The surface this binder covers is formed by two helices and their neighboring loops, where exposed leucine, methionine and proline side chains lie among charged residues. It belongs to bacterial 2-amino-4-hydroxy-6-hydroxymethyldihydropteridine pyrophosphokinase, an enzyme of folate synthesis.

The target sequence is: MSAFSAISAVKISLSYIGIGSNLGEPVHNCDLAIRAMTADPHNRVVEVSPFYRTEPVGKKDQGWFVNAVAALETSRSPRELLKFIQTVEHEMGRERQEKWGPRIIDLDILFYNDQVVRGEDLVVPHPRLHERRFVLTPLNDIAPHLRHPLLHKSISELLAELPEGEKVMLLREADQKLCGAFSSM

The starting minibinder, 64 residues long, is: MREELERAIEGLFDILTSLGELAQRLIKGTGDEKTREEIYREYTEIRSYIIRIIVFLFRLREEL

Every structure and outcome here is predicted from a modeled complex, and none is measured.

The binder's first helix rests against target Leu32, Arg35 and Pro41, while its second runs from target Asp40 past Glu91 and Met92 to His28. Each design mutates the parent sequence, meaning the best one so far.

Problem: What happens on mutating arginine 52 and arginine 61, both in the second helix, to lysine?

Solution: The pair is predicted to boost binding and enters the parent sequence. Position 52 still only grazes target Glu91, while Lys61 gives up a salt bridge to target Glu25 and a hydrogen bond to target His28. Binder Ser48 also loses its hydrogen bond to Glu91. These losses do not explain the gain.

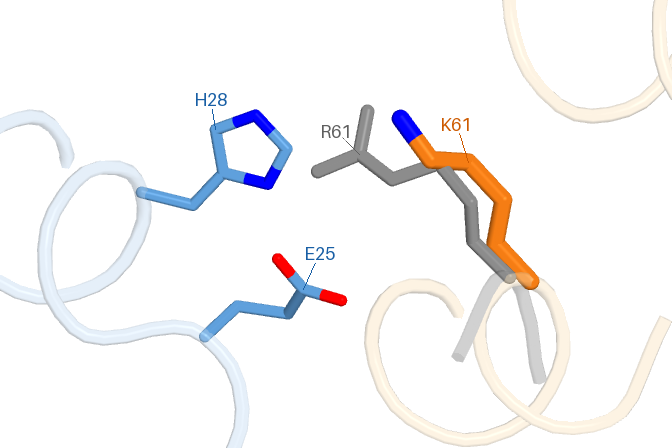
Arginine 61 to lysine beside target Glu25 and His28, with the old side chain gray, the new one orange and target residues blue. The close-ups each come from a single predicted structure, whose polar contacts are dashed; the text goes by what most predictions agree on, which may be fewer bonds.

Problem: How do alanine 23 to glutamine and glutamate 62 to alanine fare?

Solution: Predicted affinity is far lower, so both are dropped. Gln23, in the first helix, settles against target Pro41, but Ala62 loses contact with target Gly24, and binder Tyr40 no longer packs against target Asp40. Lost packing may outweigh relief from repulsion near target Glu25.

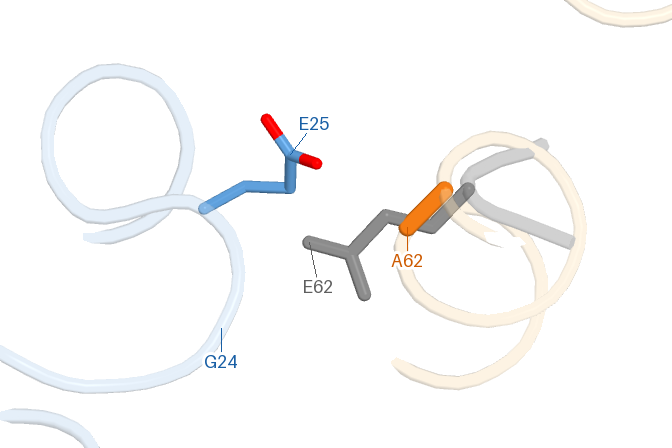
Glutamate 62 to alanine, near target Gly24 and Glu25.

Problem: What about glycine 31 to threonine, in the connecting loop, with serine 48 to aspartate?

Solution: The combination is computed to be highly unfavorable and is discarded. Ser48 sits against target Glu91, where aspartate could be repelled, and threonine may restrict the loop. The variant cannot be placed reliably, so both explanations are conjecture.

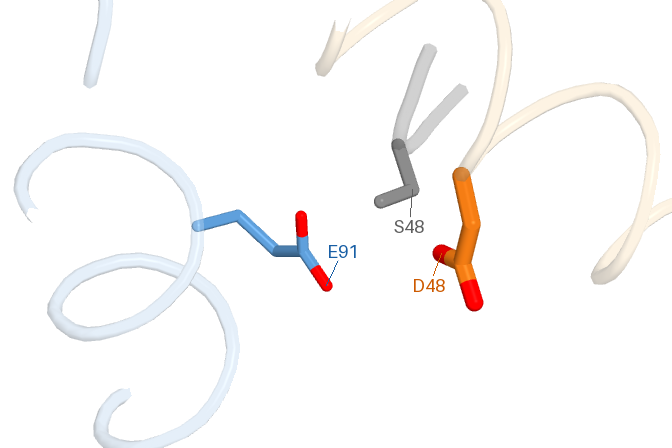
Serine 48 to aspartate, beside target Glu91.

Problem: What does isoleucine 27 to methionine do, late in the first helix?

Solution: It outperforms in silico and is carried forward. Both side chains lie against target Pro41, although binder Gln24 now loses its contact there. Flexible, unbranched methionine may fit the proline ring better.

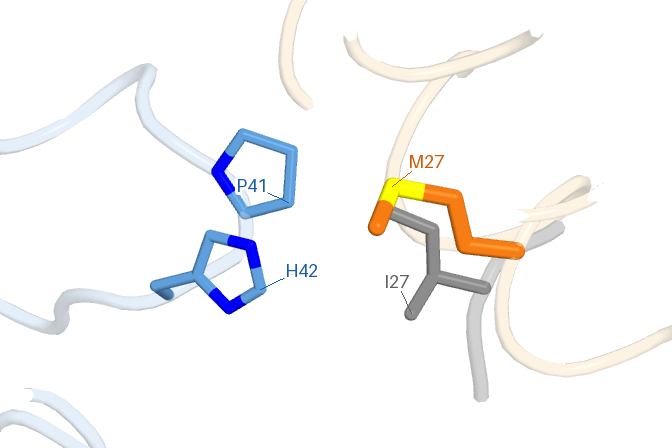
Isoleucine 27 to methionine, with target Pro41 and His42.

Problem: What follows from tyrosine 40 to aspartate and phenylalanine 58 to tyrosine, toward opposite ends of the second helix?

Solution: They are predicted to diminish binding, and the parent sequence stands. Binder Tyr40 hydrogen bonds to target Asp40 and Arg76 and covers target Pro41 and His42; aspartate engages only His42. Tyr58 keeps target His28 but loses Leu32. A new salt bridge from binder Glu10 to target Arg35 apparently cannot compensate.

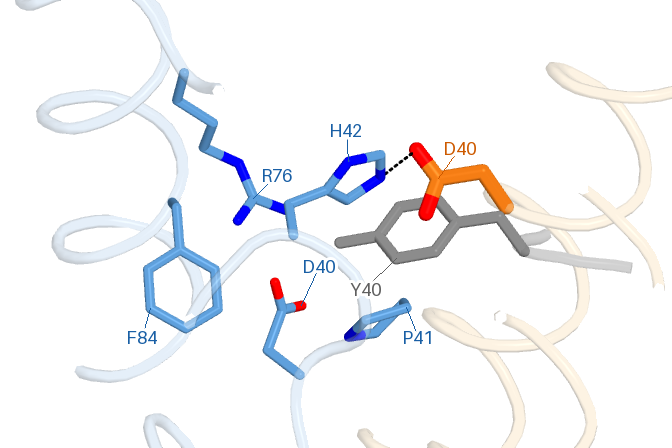
Tyrosine 40 to aspartate, among target Asp40, Pro41, His42 and Arg76.

Problem: How does the binder respond to phenylalanine 13 to arginine and phenylalanine 58 to serine?

Solution: This design underperforms badly in silico and is set aside. The two rings, one from each helix, touch target Leu32, and neither replacement does. Arg13 hydrogen bonds to target His28 but brings positive charge near target Arg35. Uncovering the leucine and adding repulsion could both contribute.

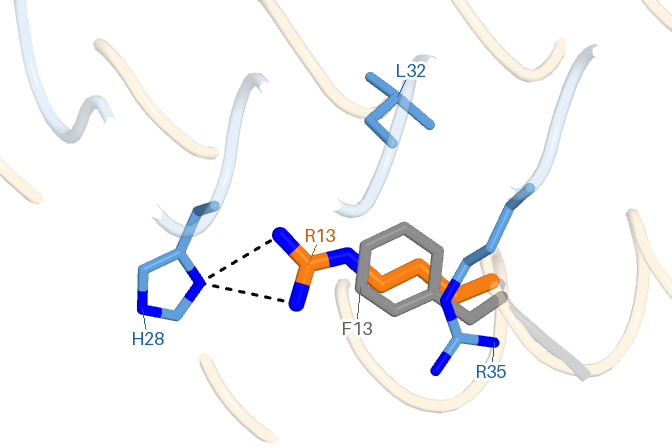
Phenylalanine 13 to arginine, with target His28, Leu32 and Arg35.

Problem: What is the effect of threonine 17 to valine with arginine 47 to lysine?

Solution: Predicted affinity is lower, and neither is kept. Position 17 remains peripheral. Arg47, midway along the second helix, forms salt bridges to target Asp40 and Glu91, whereas lysine reaches only Glu91. Arginine's broad charged group may be what secures Asp40, though binder Arg59 also loses a hydrogen bond.

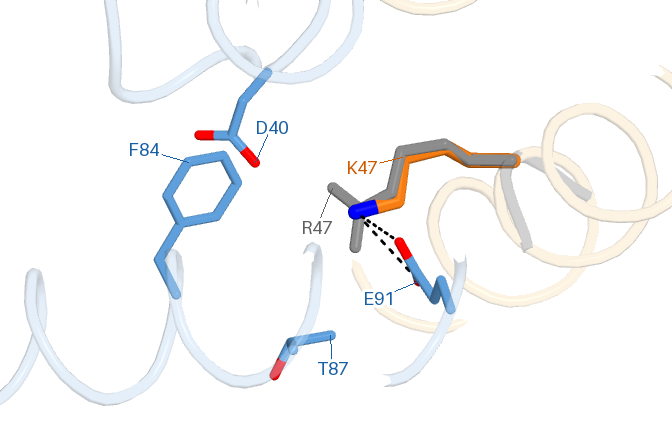
Arginine 47 to lysine, with target Asp40 and Glu91.

Problem: What if tyrosine 40 and phenylalanine 58 are both mutated to histidine?

Solution: The pair is predicted to be severely damaging and is left behind. His40 merely brushes target His42 and Arg76. His58 gains a hydrogen bond to target His28 but leaves target Leu32. Smaller, more polar rings seem to cover these patches poorly.

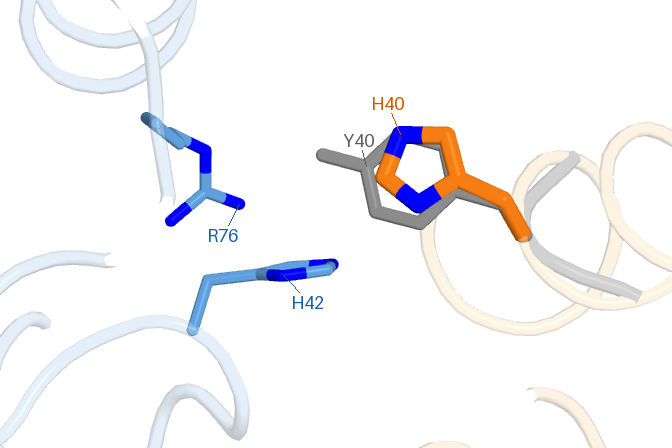
Tyrosine 40 to histidine near target His42 and Arg76, with the old binder laid onto the new pose.

Problem: Where do methionine 27 to valine and arginine 47 to methionine lead?

Solution: Predicted affinity is much lower, leaving the parent sequence unchanged. No dependable bound structure emerges. Methionine cannot form arginine's salt bridges, and the shorter valine may fall short of target Pro41.

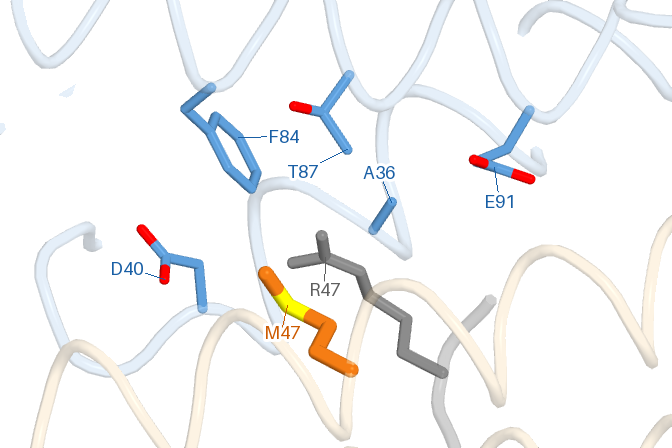
Arginine 47 to methionine, with target Asp40, Phe84 and Glu91.

Problem: What comes of arginine 59 to lysine and glutamate 62 to glutamine, near the binder's C terminus?

Solution: They are predicted to be tolerated, with no clear gain, and are not adopted. Lys59 loses the hydrogen bond to the backbone of target Arg94, while neutral Gln62 touches target Glu25 as well as Gly24. The effects may be small or may cancel.

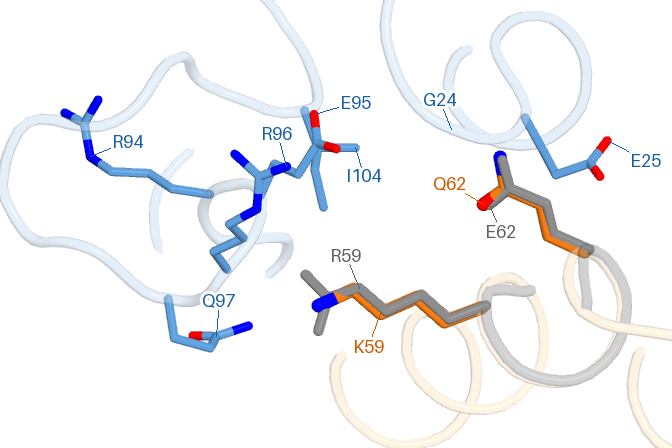
Arginine 59 to lysine and glutamate 62 to glutamine, with target Gly24, Glu25, Arg94 and Ile104.

Problem: How do glutamate 21 to aspartate and alanine 23 to threonine compare with the parent sequence?

Solution: Predicted affinity is about the same, so nothing is carried forward. Position 21 has no lasting target contact and position 23 only skims target Pro41, before and after, which probably explains the indifference.

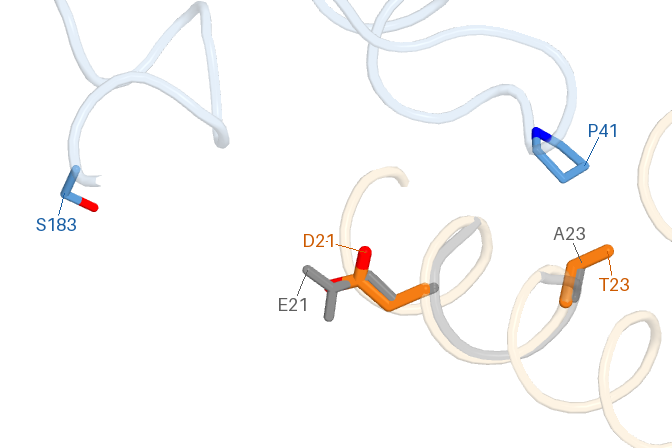
Glutamate 21 to aspartate and alanine 23 to threonine, with target Pro41 and Ser183.

Problem: What results from mutating phenylalanine 13 and valine 55 to tryptophan?

Solution: This is computed to be strongly unfavorable, and both are rejected. In the parent sequence, Phe13 meets target Leu32 and Arg35, and Val55 meets target Met92 and Ile104. Tryptophan may be too bulky at either site, but the variant's placement is too uncertain to tell.

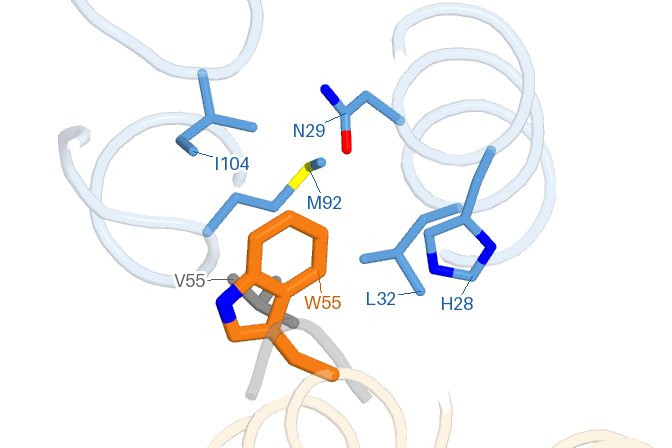
Valine 55 to tryptophan, with target Leu32, Met92 and Ile104.

Problem: And serine 48 to isoleucine with isoleucine 51 to tryptophan?

Solution: They are predicted to diminish binding sharply and go no further. Ile51 nestles among target Leu32, Glu91 and Met92, with binder Ser48 one turn away. Enlarging both could crowd the center of the interface, though there is no trustworthy complex to confirm it.

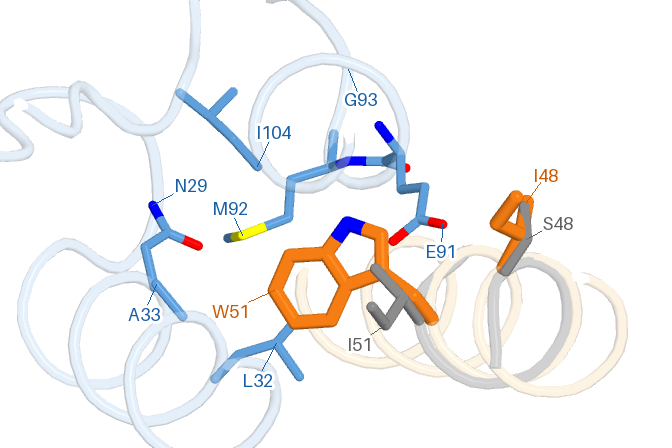
Serine 48 to isoleucine and isoleucine 51 to tryptophan, laid onto the earlier pose beside target Leu32, Glu91 and Met92.

Problem: What do leucine 16 to methionine and glycine 20 to asparagine do in the first helix?

Solution: Together they are predicted to be advantageous, and both join the parent sequence. Met16 keeps target Arg35 and adds Ala39. Where glycine hardly reaches the surface, Asn20 contacts target Ala39 and Asp40 and hydrogen bonds to the latter's backbone. Binder Arg47 trades its salt bridge with target Glu91 for a hydrogen bond to the Ala39 backbone. Fuller coverage of this loop plausibly accounts for the gain.

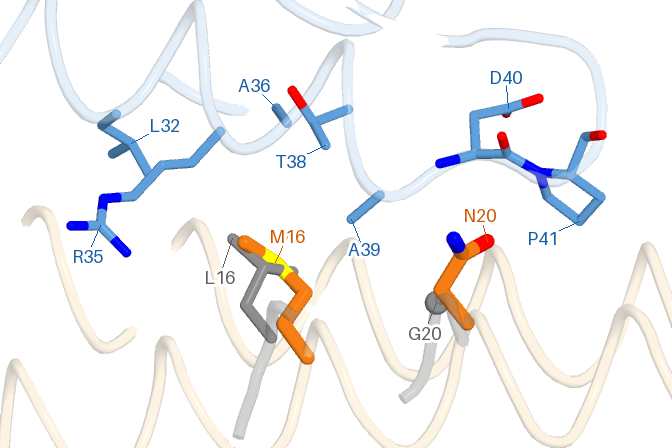
Leucine 16 to methionine and glycine 20 to asparagine, with target Arg35, Ala39 and Asp40.

Problem: How does phenylalanine 58 to tyrosine behave alone?

Solution: Predicted affinity is essentially unchanged, and phenylalanine stays. Either ring lies against target His28 and Leu32. This suggests that aspartate at binder position 40 drives the earlier paired loss, although the parent sequence now differs.

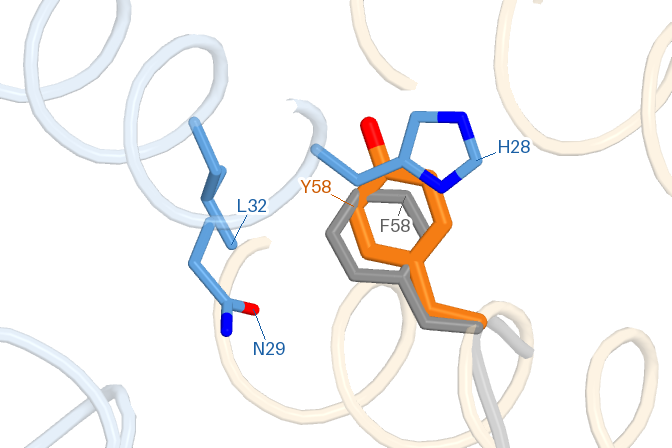
Phenylalanine 58 to tyrosine, with target His28, Asn29 and Leu32.

Problem: What happens when tyrosine 40 to aspartate accompanies arginine 47 to lysine?

Solution: The design underperforms by a wide margin in silico and is not retained. Both original side chains bond to target Asp40, so replacing them may undo that anchor while adding a repelling charge. The new contacts cannot be modeled with confidence.

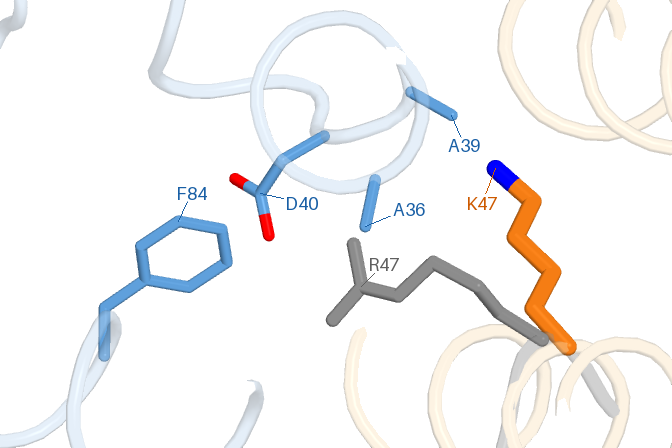
Arginine 47 to lysine, laid onto the earlier pose beside target Ala39, Asp40 and Phe84.

The best design overall is: MREELERAIEGLFDIMTSLNELAQRLMKGTGDEKTREEIYREYTEIRSYIIKIIVFLFRLKEEL

It carries Met16, Asn20, Met27, Lys52 and Lys61. Its interface is confidently modeled, and its predicted affinity is far higher than that of the starting binder.

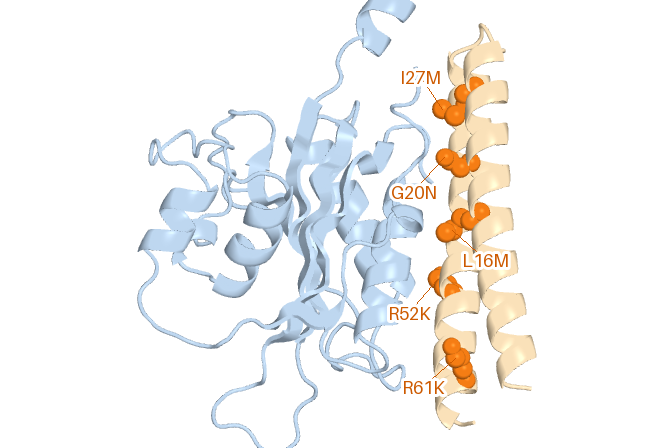
The final complex, with the target pale blue, the binder pale orange and the mutated side chains as orange spheres.

The predictions favor a binder that closely covers the target loop from Ala39 to His42. That means tyrosine at binder position 40 for packing and hydrogen bonds, arginine at 47 to pair with target Asp40, and flexible methionine at 27 against target Pro41. Methionine at 16 and asparagine at 20, taken together, extend the coverage.

They also favor nonpolar side chains over target Leu32 and Met92: phenylalanine at binder position 13, phenylalanine or tyrosine at 58, and modest aliphatic residues at 51, 54 and 55.

The cautions come from paired mutations, so individual blame is uncertain. Designs are predicted to do better when they avoid tryptophan in the nonpolar center, small or charged replacements for the aromatic rings, loss of Arg47, and acidic side chains facing target Asp40 or Glu91.